# Designing a nanobody against a DUF433 domain-containing protein

Target, a DUF433 domain-containing protein from Nitrospirota: MSSVVKSIRIDKKTLSEVESLLHMKKETFSSLTSELITEAVKMRKCPGIVFIEGPAGRRARIEGTGIDVWELISAYQELNNDLPTLKEAFHWLTDRQIMAAIGYAKTYPDEIKKLIEMNRAWSKEKAHAELPSYPSILRK

Starting nanobody, numbered sequentially along the chain: EVQLVESGGGLVQAGESLRLSCAASGSTDDIAVWGWYRQPPGKQREGVAAILSSGRANYAESVKGRFAISKANAKNTVYLQMNSLRPEDTAVYYCKVYQKSDTYWGQGTQVTVSS

Computed backbone of the complex, before any changes:
Amino acid sequence: MSSVVKSIRIDKKTLSEVESLLHMKKETFSSLTSELITEAVKMRKCPGIVFIEGPAGRRARIEGTGIDVWELISAYQELNNDLPTLKEAFHWLTDRQIMAAIGYAKTYPDEIKKLIEMNRAWSKEKAHAELPSYPSILRK
Amino acid sequence: EVQLVESGGGLVQAGESLRLSCAASGSTDDIAVWGWYRQPPGKQREGVAAILSSGRANYAESVKGRFAISKANAKNTVYLQMNSLRPEDTAVYYCKVYQKSDTYWGQGTQVTVSS
């Protein structure tokens, strides 16, 4: 079995805030709660990373920036894992911000690989014009 | 060795647009990253945008959504389209390339945005 059921006691105000989020998303309480717990665990393990809603769903992002982890790692791979060149390509980011993304990708490599592969398939299908607000995500 | 020449600067009113060009000459093979930087009056030079050989573009948060970097590989030229300009965008704009661990800078082009 891939999942289990556990019972928890939740503060009434916190429960109300979770239920408020359900109205903004087409998810069940169980699905949303599982997502929230999963992301909280990931953020505690990977400082400097937050989660954001995007065209392809929830994804990790470098805190305080508009740059997704998969986007930075895709660039890194394109540059043959040459860190000095990556720092030049994202020269407004601090070393700490870049290393946070690299650390996240080492901790959750399958998640990042999946997002990179999804973006490559989309670019090959020449569909980037449909999403003009996300040019760096969908152009490759 | 790479030589860079910027052009397209000038005086504009707030809200207007400018397009900067950066023409590269010399040994331009294997340039990994083209970048635009700017130096506002009395401040340190700061990064604005970068574009990889693949065409992947990255932007500093302060210009995202307003500026667009692109390149014309056949002309060895990189562009910076600057829209919705603000007085804060007033600076000398520099082109830079990163090639085989070396960096090369242009001489800069002045952009002045009046209110």
């Amino acid at each position: 079995m891939s999942s289990v059921v556990k019972s928890i006691r939740i503060d009434k105000k916190t429960l109300s805030e979770v239920e408020s989020l359900l109205h903004m998303k087409k998810e069940t309480f169980s699905s949303l709660t599982s997502e929230l717990i999963t992301e909280a665990v990931k953020m505690r393990k990977c400082p400097g990373i937050v989660f954001i809603e995007g065209p392809a769903g929830r994804r990790a992002r470098i805190e305080g920036t508009g740059i997704d982890v998969w986007e930075l790692i895709s660039a890194y791979q394109e540059l043959n894992n040459d860190l000095p060149t990556l720092k030049e390509a994202f020269h407004w980011l601090t070393d700490r911000q870049i290393m946070a993304a690299i650390g996240y990708a080492k901790t959750y490599p399958d998640e990042i690989k999946k997002l990179i592969e999804m973006n490559r398939a989309w670019s090959k299908e020449k569909a980037h014009a449909e999403l003009p607000s996300y040019p760096s995500i969908l152009r490759k | 060795e790479v030589q860079l020449v910027e052009s397209g600067g000038g005086l504009v009113q707030a809200g207007e647009s400018l397009r900067l060009s950066c023409a590269a000459s010399g040994s331009t093979d294997d340039i990994a990253v083209w970048g635009w930087y700017r130096q506002p009056p009395g401040k340190q030079r700061e990064g604005v945008a970068a574009i990889l050989s693949s065409g992947r573009a990255n932007y500093a948060e302060s210009v995202k959504g307003r500026f667009a970097i692109s390149k014309a590989n056949a002309k060895n030229t990189v562009y910076l389209q600057m829209n919705s300009l603000r007085p804060e965008d007033t600076a000398v704009y520099y082109c830079k390339v990163y090639q085989k661990s070396d960096t090369y800078w242009g001489q800069g082009t002045q952009v002045t945005v009046s209110s």

All structures and outcomes here are computed predictions that have not been tested by experiment.

1. In what direction, if any, would methionine in place of the binder's Val33 move predicted binding? Result: Downward. Val33, in the CDR1 loop, rests against target Glu88 and Ala89. With methionine the binder has no reliable placement, which suggests too little room for a longer side chain. The starting sequence remains the working design.

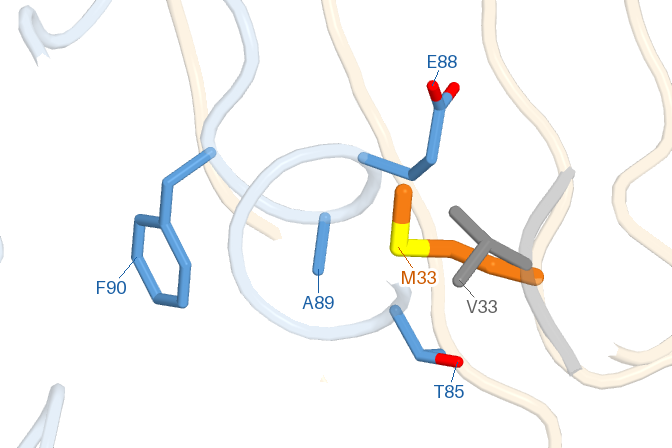
Methionine (orange) in place of binder Val33 (gray), overlaid on the starting pose, with target Thr85, Glu88, Ala89 and Phe90 in blue. Each close-up shows one of several predicted models, with close polar atoms joined by dashes; only those that persist from model to model count as bonds in the text.

2. Leucine in place of binder Asn58, with arginine in place of Asp102: predicted gain, loss, or wash? Result: Gain. Asn58, in CDR2, hydrogen-bonds to the backbone of target Ala89 and lies against Phe90 and Trp92. Leucine gives up the bond but touches all three, and its nonpolar side chain may suit the aromatic rings better. Binder position 102, in CDR3, makes no lasting contact before or after, but neither change is tested alone, so neither can take the credit. Both enter the working design.

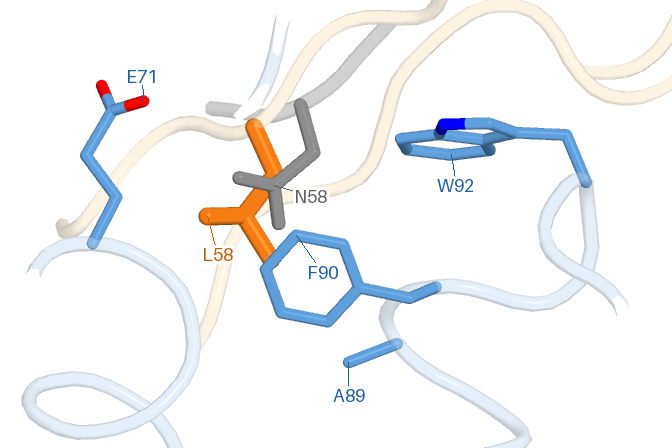
Leucine in place of binder Asn58, with target Glu71, Ala89, Phe90 and Trp92.

3. Would serine in place of Val33 be a step backward for this binder? Result: No, it is predicted to be a large step forward. Serine touches target Ala89 as valine does, but the whole binder shifts. Its framework residue Tyr37 gains a hydrogen bond to the backbone of target His91 and contact with Trp92, while its Ala50 reaches target Phe90. In exchange, binder Arg56 loses a hydrogen bond to target Ser74, and binder Leu58 leaves target Ala89 and Trp92. The smaller side chain may let the surfaces settle into a better fit. Serine is carried forward.

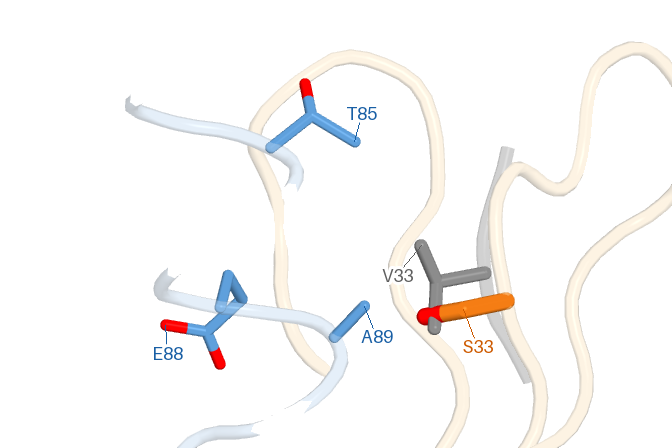
Serine in place of binder Val33, with target Thr85, Glu88 and Ala89.

4. Should a binder with leucine in place of Ala32 and arginine in place of Ser33 be considered a gain-of-binding mutant? Result: No, predicted binding falls sharply. In CDR1, Ala32 only grazes target Thr85, and Ser33 meets target Ala89. The mutant has no convincing bound position. Crowding at 33 would agree with the methionine result, though leucine may contribute. Both changes are dropped.

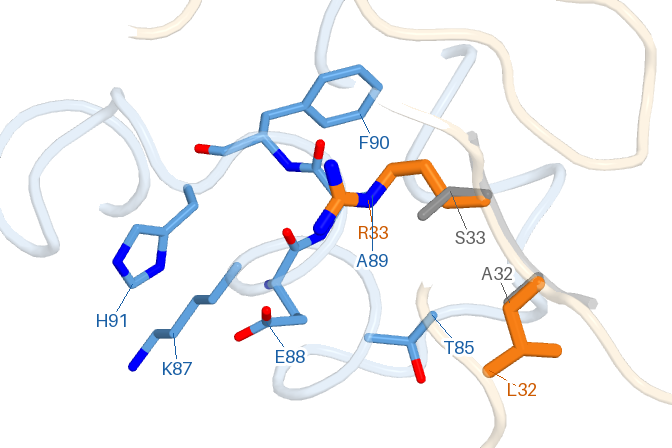
Leucine and arginine in place of binder Ala32 and Ser33, overlaid on the earlier pose near target Thr85, Glu88 and Ala89.

5. Does arginine in place of Tyr98 weaken or strengthen the binder's predicted grip? Result: Weakens it greatly. Tyr98, in CDR3, lies against target Thr85 and Glu88. Arginine could in principle pair with the glutamate, yet the modelled complex becomes uncertain. The ring's broad surface probably matters more than an added charge, and tyrosine stays.

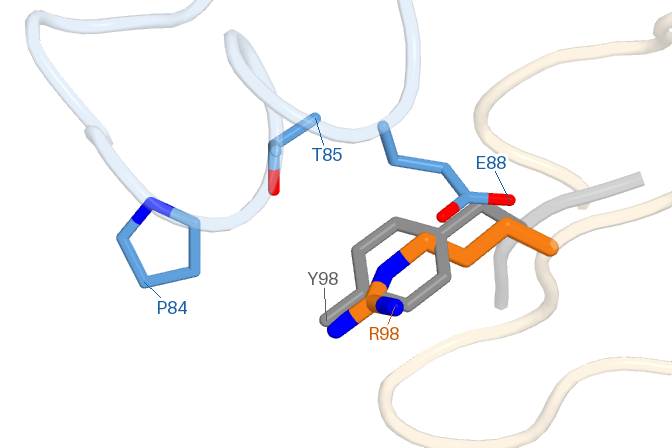
Arginine in place of binder Tyr98, with target Pro84, Thr85 and Glu88.

6. Which way, if any, would glycine in place of binder Ser54 and tryptophan in place of Leu58 move predicted binding? Result: Steeply downward. Ser54, in CDR2, hydrogen-bonds to target Glu78, and binder Leu58 now nestles among target Ile67, Glu71, Leu72 and Phe90. Glycine has no hydroxyl and tryptophan may be too bulky, so either could explain why no dependable arrangement emerges. Neither is kept.

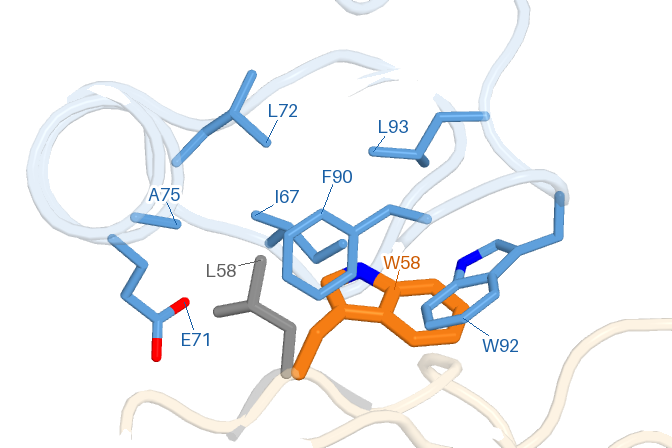
Tryptophan in place of binder Leu58, overlaid on the earlier pose near target Ile67, Glu71, Leu72 and Phe90.

7. A quick check on proline in place of binder Leu58: gain, loss, or wash? Result: A large predicted loss. Leucine's fit against target Ile67, Leu72 and Phe90 gives way to an uncertain placement. Proline has less reach and constrains the backbone, so it may underfill this hydrophobic patch or distort CDR2. Leucine stays.

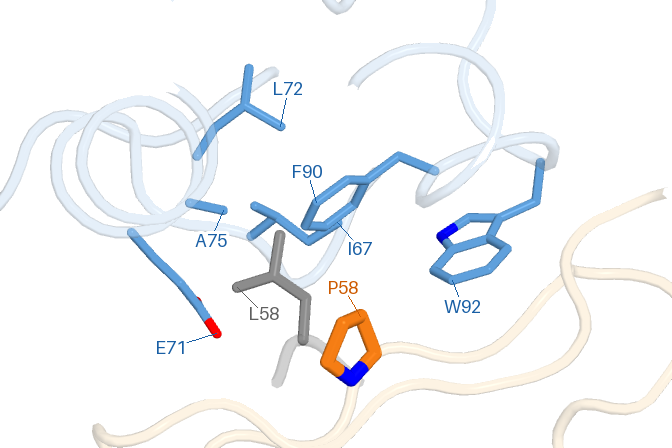
Proline in place of binder Leu58, with target Ile67, Glu71, Leu72 and Phe90.

8. Would glycine in place of Ala50 set this binder back? Result: No, the prediction is more like standing still. Ala50, in CDR2, sits against target Phe90 and Trp92, whereas glycine only brushes these and Ala89. The methyl group apparently adds little overall. The working design keeps alanine.

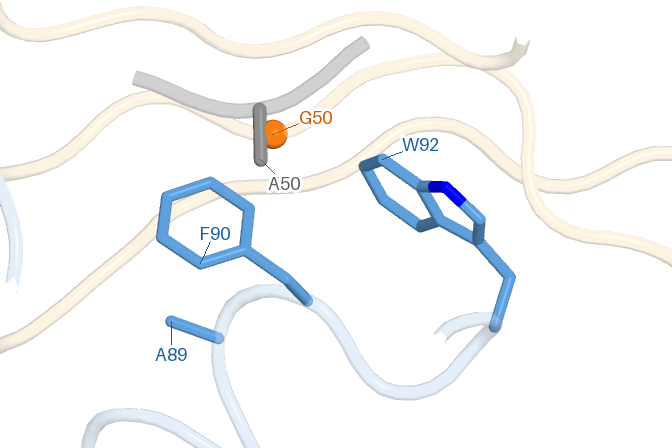
Glycine in place of binder Ala50, with target Ala89, Phe90 and Trp92.

9. Does phenylalanine in place of binder Tyr98 make a gain-of-binding mutant? Result: No, predicted binding is about the same. Phenylalanine preserves tyrosine's contacts with target Thr85 and Glu88. Together with the arginine mutant, this suggests that the ring does the work and the hydroxyl is dispensable. Tyrosine is retained.

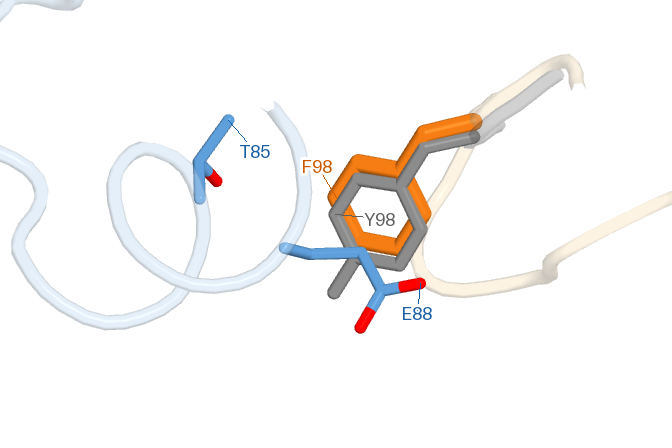
Phenylalanine in place of binder Tyr98, with target Thr85 and Glu88.

10. Is phenylalanine in place of Leu52 expected to loosen or tighten the binder's hold? Result: Loosen it severely. Leu52, in CDR2, fits against target Ala75, Leu79 and Phe90. Phenylalanine is also nonpolar, but it yields no trustworthy complex, perhaps because a rigid ring is a poor shape for this space. It is not adopted.

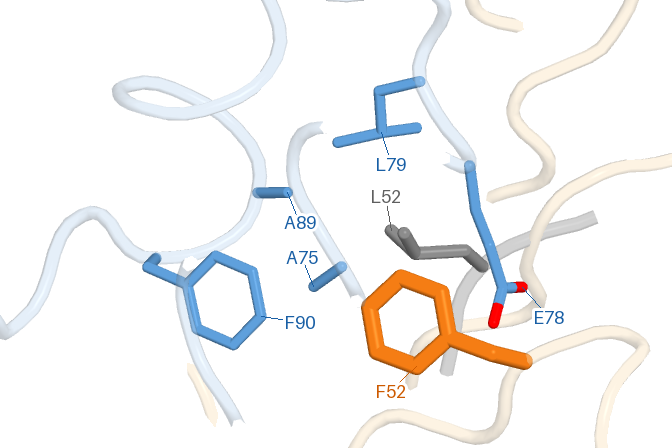
Phenylalanine in place of binder Leu52, with target Ala75, Leu79 and Phe90.

11. In what direction, if any, would aspartate in place of binder Leu52 move computed binding? Result: Far downward. Leucine's target partners, Ala75, Leu79 and Phe90, are all nonpolar and offer a carboxylate little in return for shedding water. That cost probably explains why the mutant has no clear seat on the target. Leucine remains.

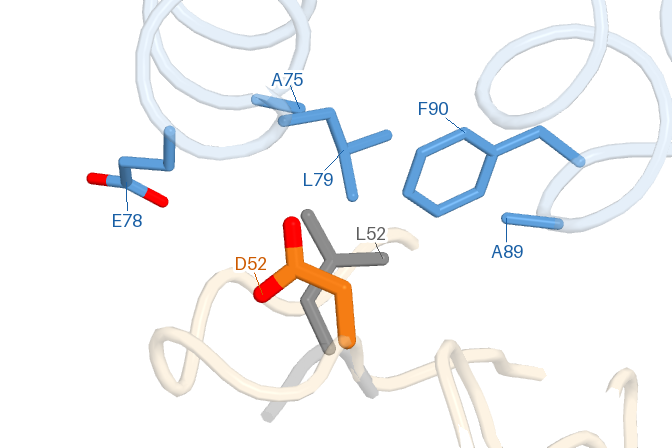
Aspartate in place of binder Leu52, overlaid on the earlier pose near target Ala75, Leu79 and Phe90.

12. Glutamate in place of binder Leu52, with aspartate in place of Leu58: gain, loss, or wash? Result: A heavy predicted loss. The two leucines cover hydrophobic surface around target Phe90, and the mutant cannot be placed reliably. The acids likely suit that surface poorly and may be repelled by target Glu71 and Glu78, though their effects cannot be separated. Both are discarded.

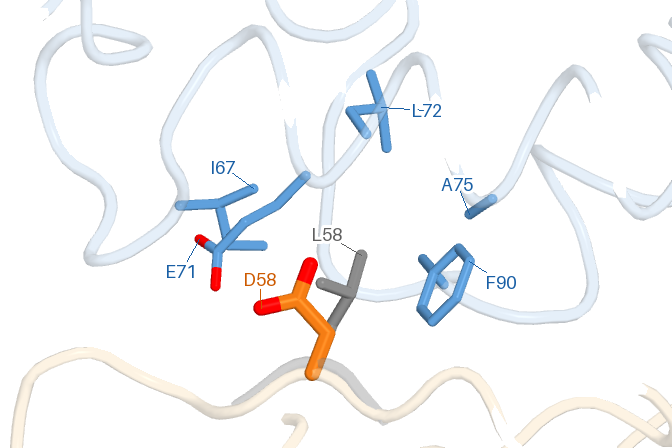
Aspartate in place of binder Leu58, overlaid on the earlier pose near target Ile67, Glu71, Leu72 and Phe90.

13. Would threonine in place of Leu58 be a step backward for this binder? Result: Yes, predicted binding worsens greatly. No well-defined interface replaces leucine's contacts with target Ile67, Glu71, Leu72 and Phe90. Threonine is shorter, polar and branched next to the backbone, so it probably fills the patch poorly. The working design is unchanged.

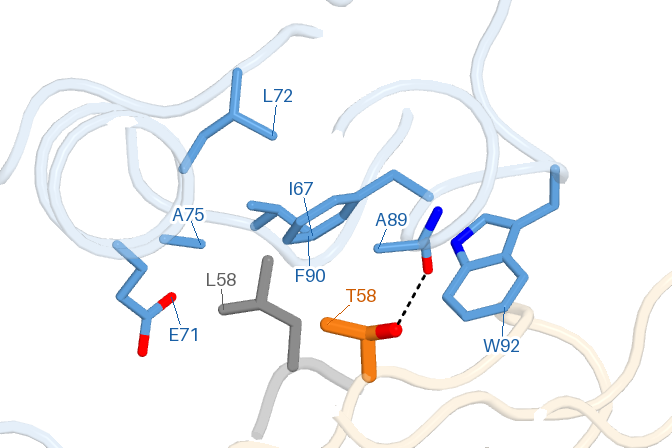
Threonine in place of binder Leu58, with target Ile67, Glu71, Leu72 and Phe90.

14. Should a binder with proline in place of Ser54 and isoleucine in place of Leu58 count as a gain-of-binding mutant? Result: No, it is predicted to bind far worse. Proline cannot supply serine's hydrogen bond to target Glu78, and isoleucine's earlier branching may fit poorly beside target Leu72 and Phe90. The mutant's structure is too uncertain to tell which matters. Neither change is carried forward.

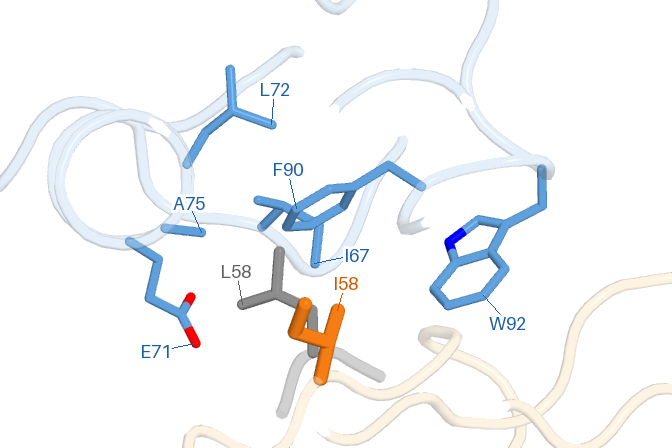
Isoleucine in place of binder Leu58, with target Ile67, Glu71, Leu72 and Phe90.

15. Do leucine in place of Ala50 and isoleucine in place of Leu52 weaken or strengthen the binder's modelled grip? Result: They weaken it greatly. Both original residues touch target Phe90, and the mutant finds no credible docking position. Leucine at 50 may crowd target Phe90 and Trp92, or isoleucine may spoil the fit against target Ala75 and Leu79. Both are set aside.

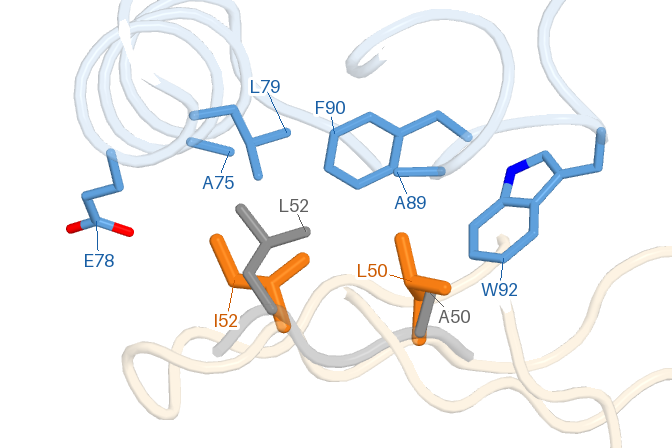
Leucine and isoleucine in place of binder Ala50 and Leu52, with target Ala75, Leu79, Phe90 and Trp92.

The best design is mutant 3, with serine in place of Val33, leucine in place of Asn58 and arginine in place of Asp102. It is predicted to bind far better than the starting nanobody, and its interface is modelled with confidence.

Final sequence: EVQLVESGGGLVQAGESLRLSCAASGSTDDIASWGWYRQPPGKQREGVAAILSSGRALYAESVKGRFAISKANAKNTVYLQMNSLRPEDTAVYYCKVYQKSRTYWGQGTQVTVSS

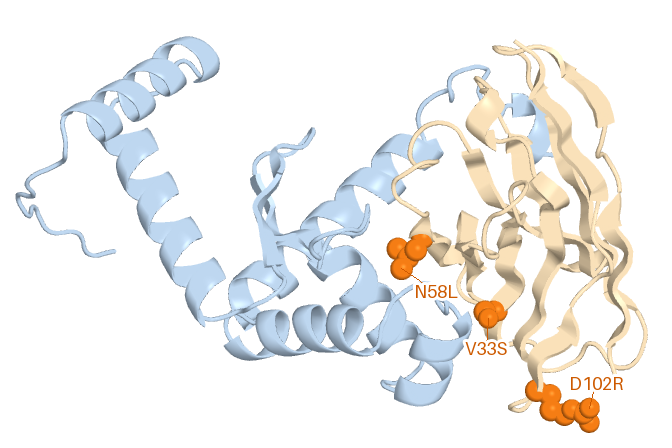
The final complex, with the target pale blue, the binder pale orange and the side chains that differ from the start as orange spheres.

For this target, the predictions favor leucines at binder positions 52 and 58, covering the hydrophobic surface around target Phe90. They also favor small residues at binder positions 33 (serine) and 50 (alanine or glycine), and an aromatic ring at 98 against target Thr85 and Glu88.

Polar contacts surround this core in the model, although none is tested alone. Binder Tyr37 hydrogen-bonds to the backbone of target His91, and binder Ser54 and Thr103 to target Glu78 and Glu88. Binder Arg56, Lys64 and Lys96 form salt bridges with target Glu78, Glu71 and Glu88, respectively.

The predictions argue against a long side chain at binder position 33, arginine at 98, phenylalanine or aspartate at 52, and proline or threonine at 58. On the less direct evidence of paired changes, they also discourage enlarging Ala50, giving up Ser54, or replacing either leucine with even its isomer, isoleucine.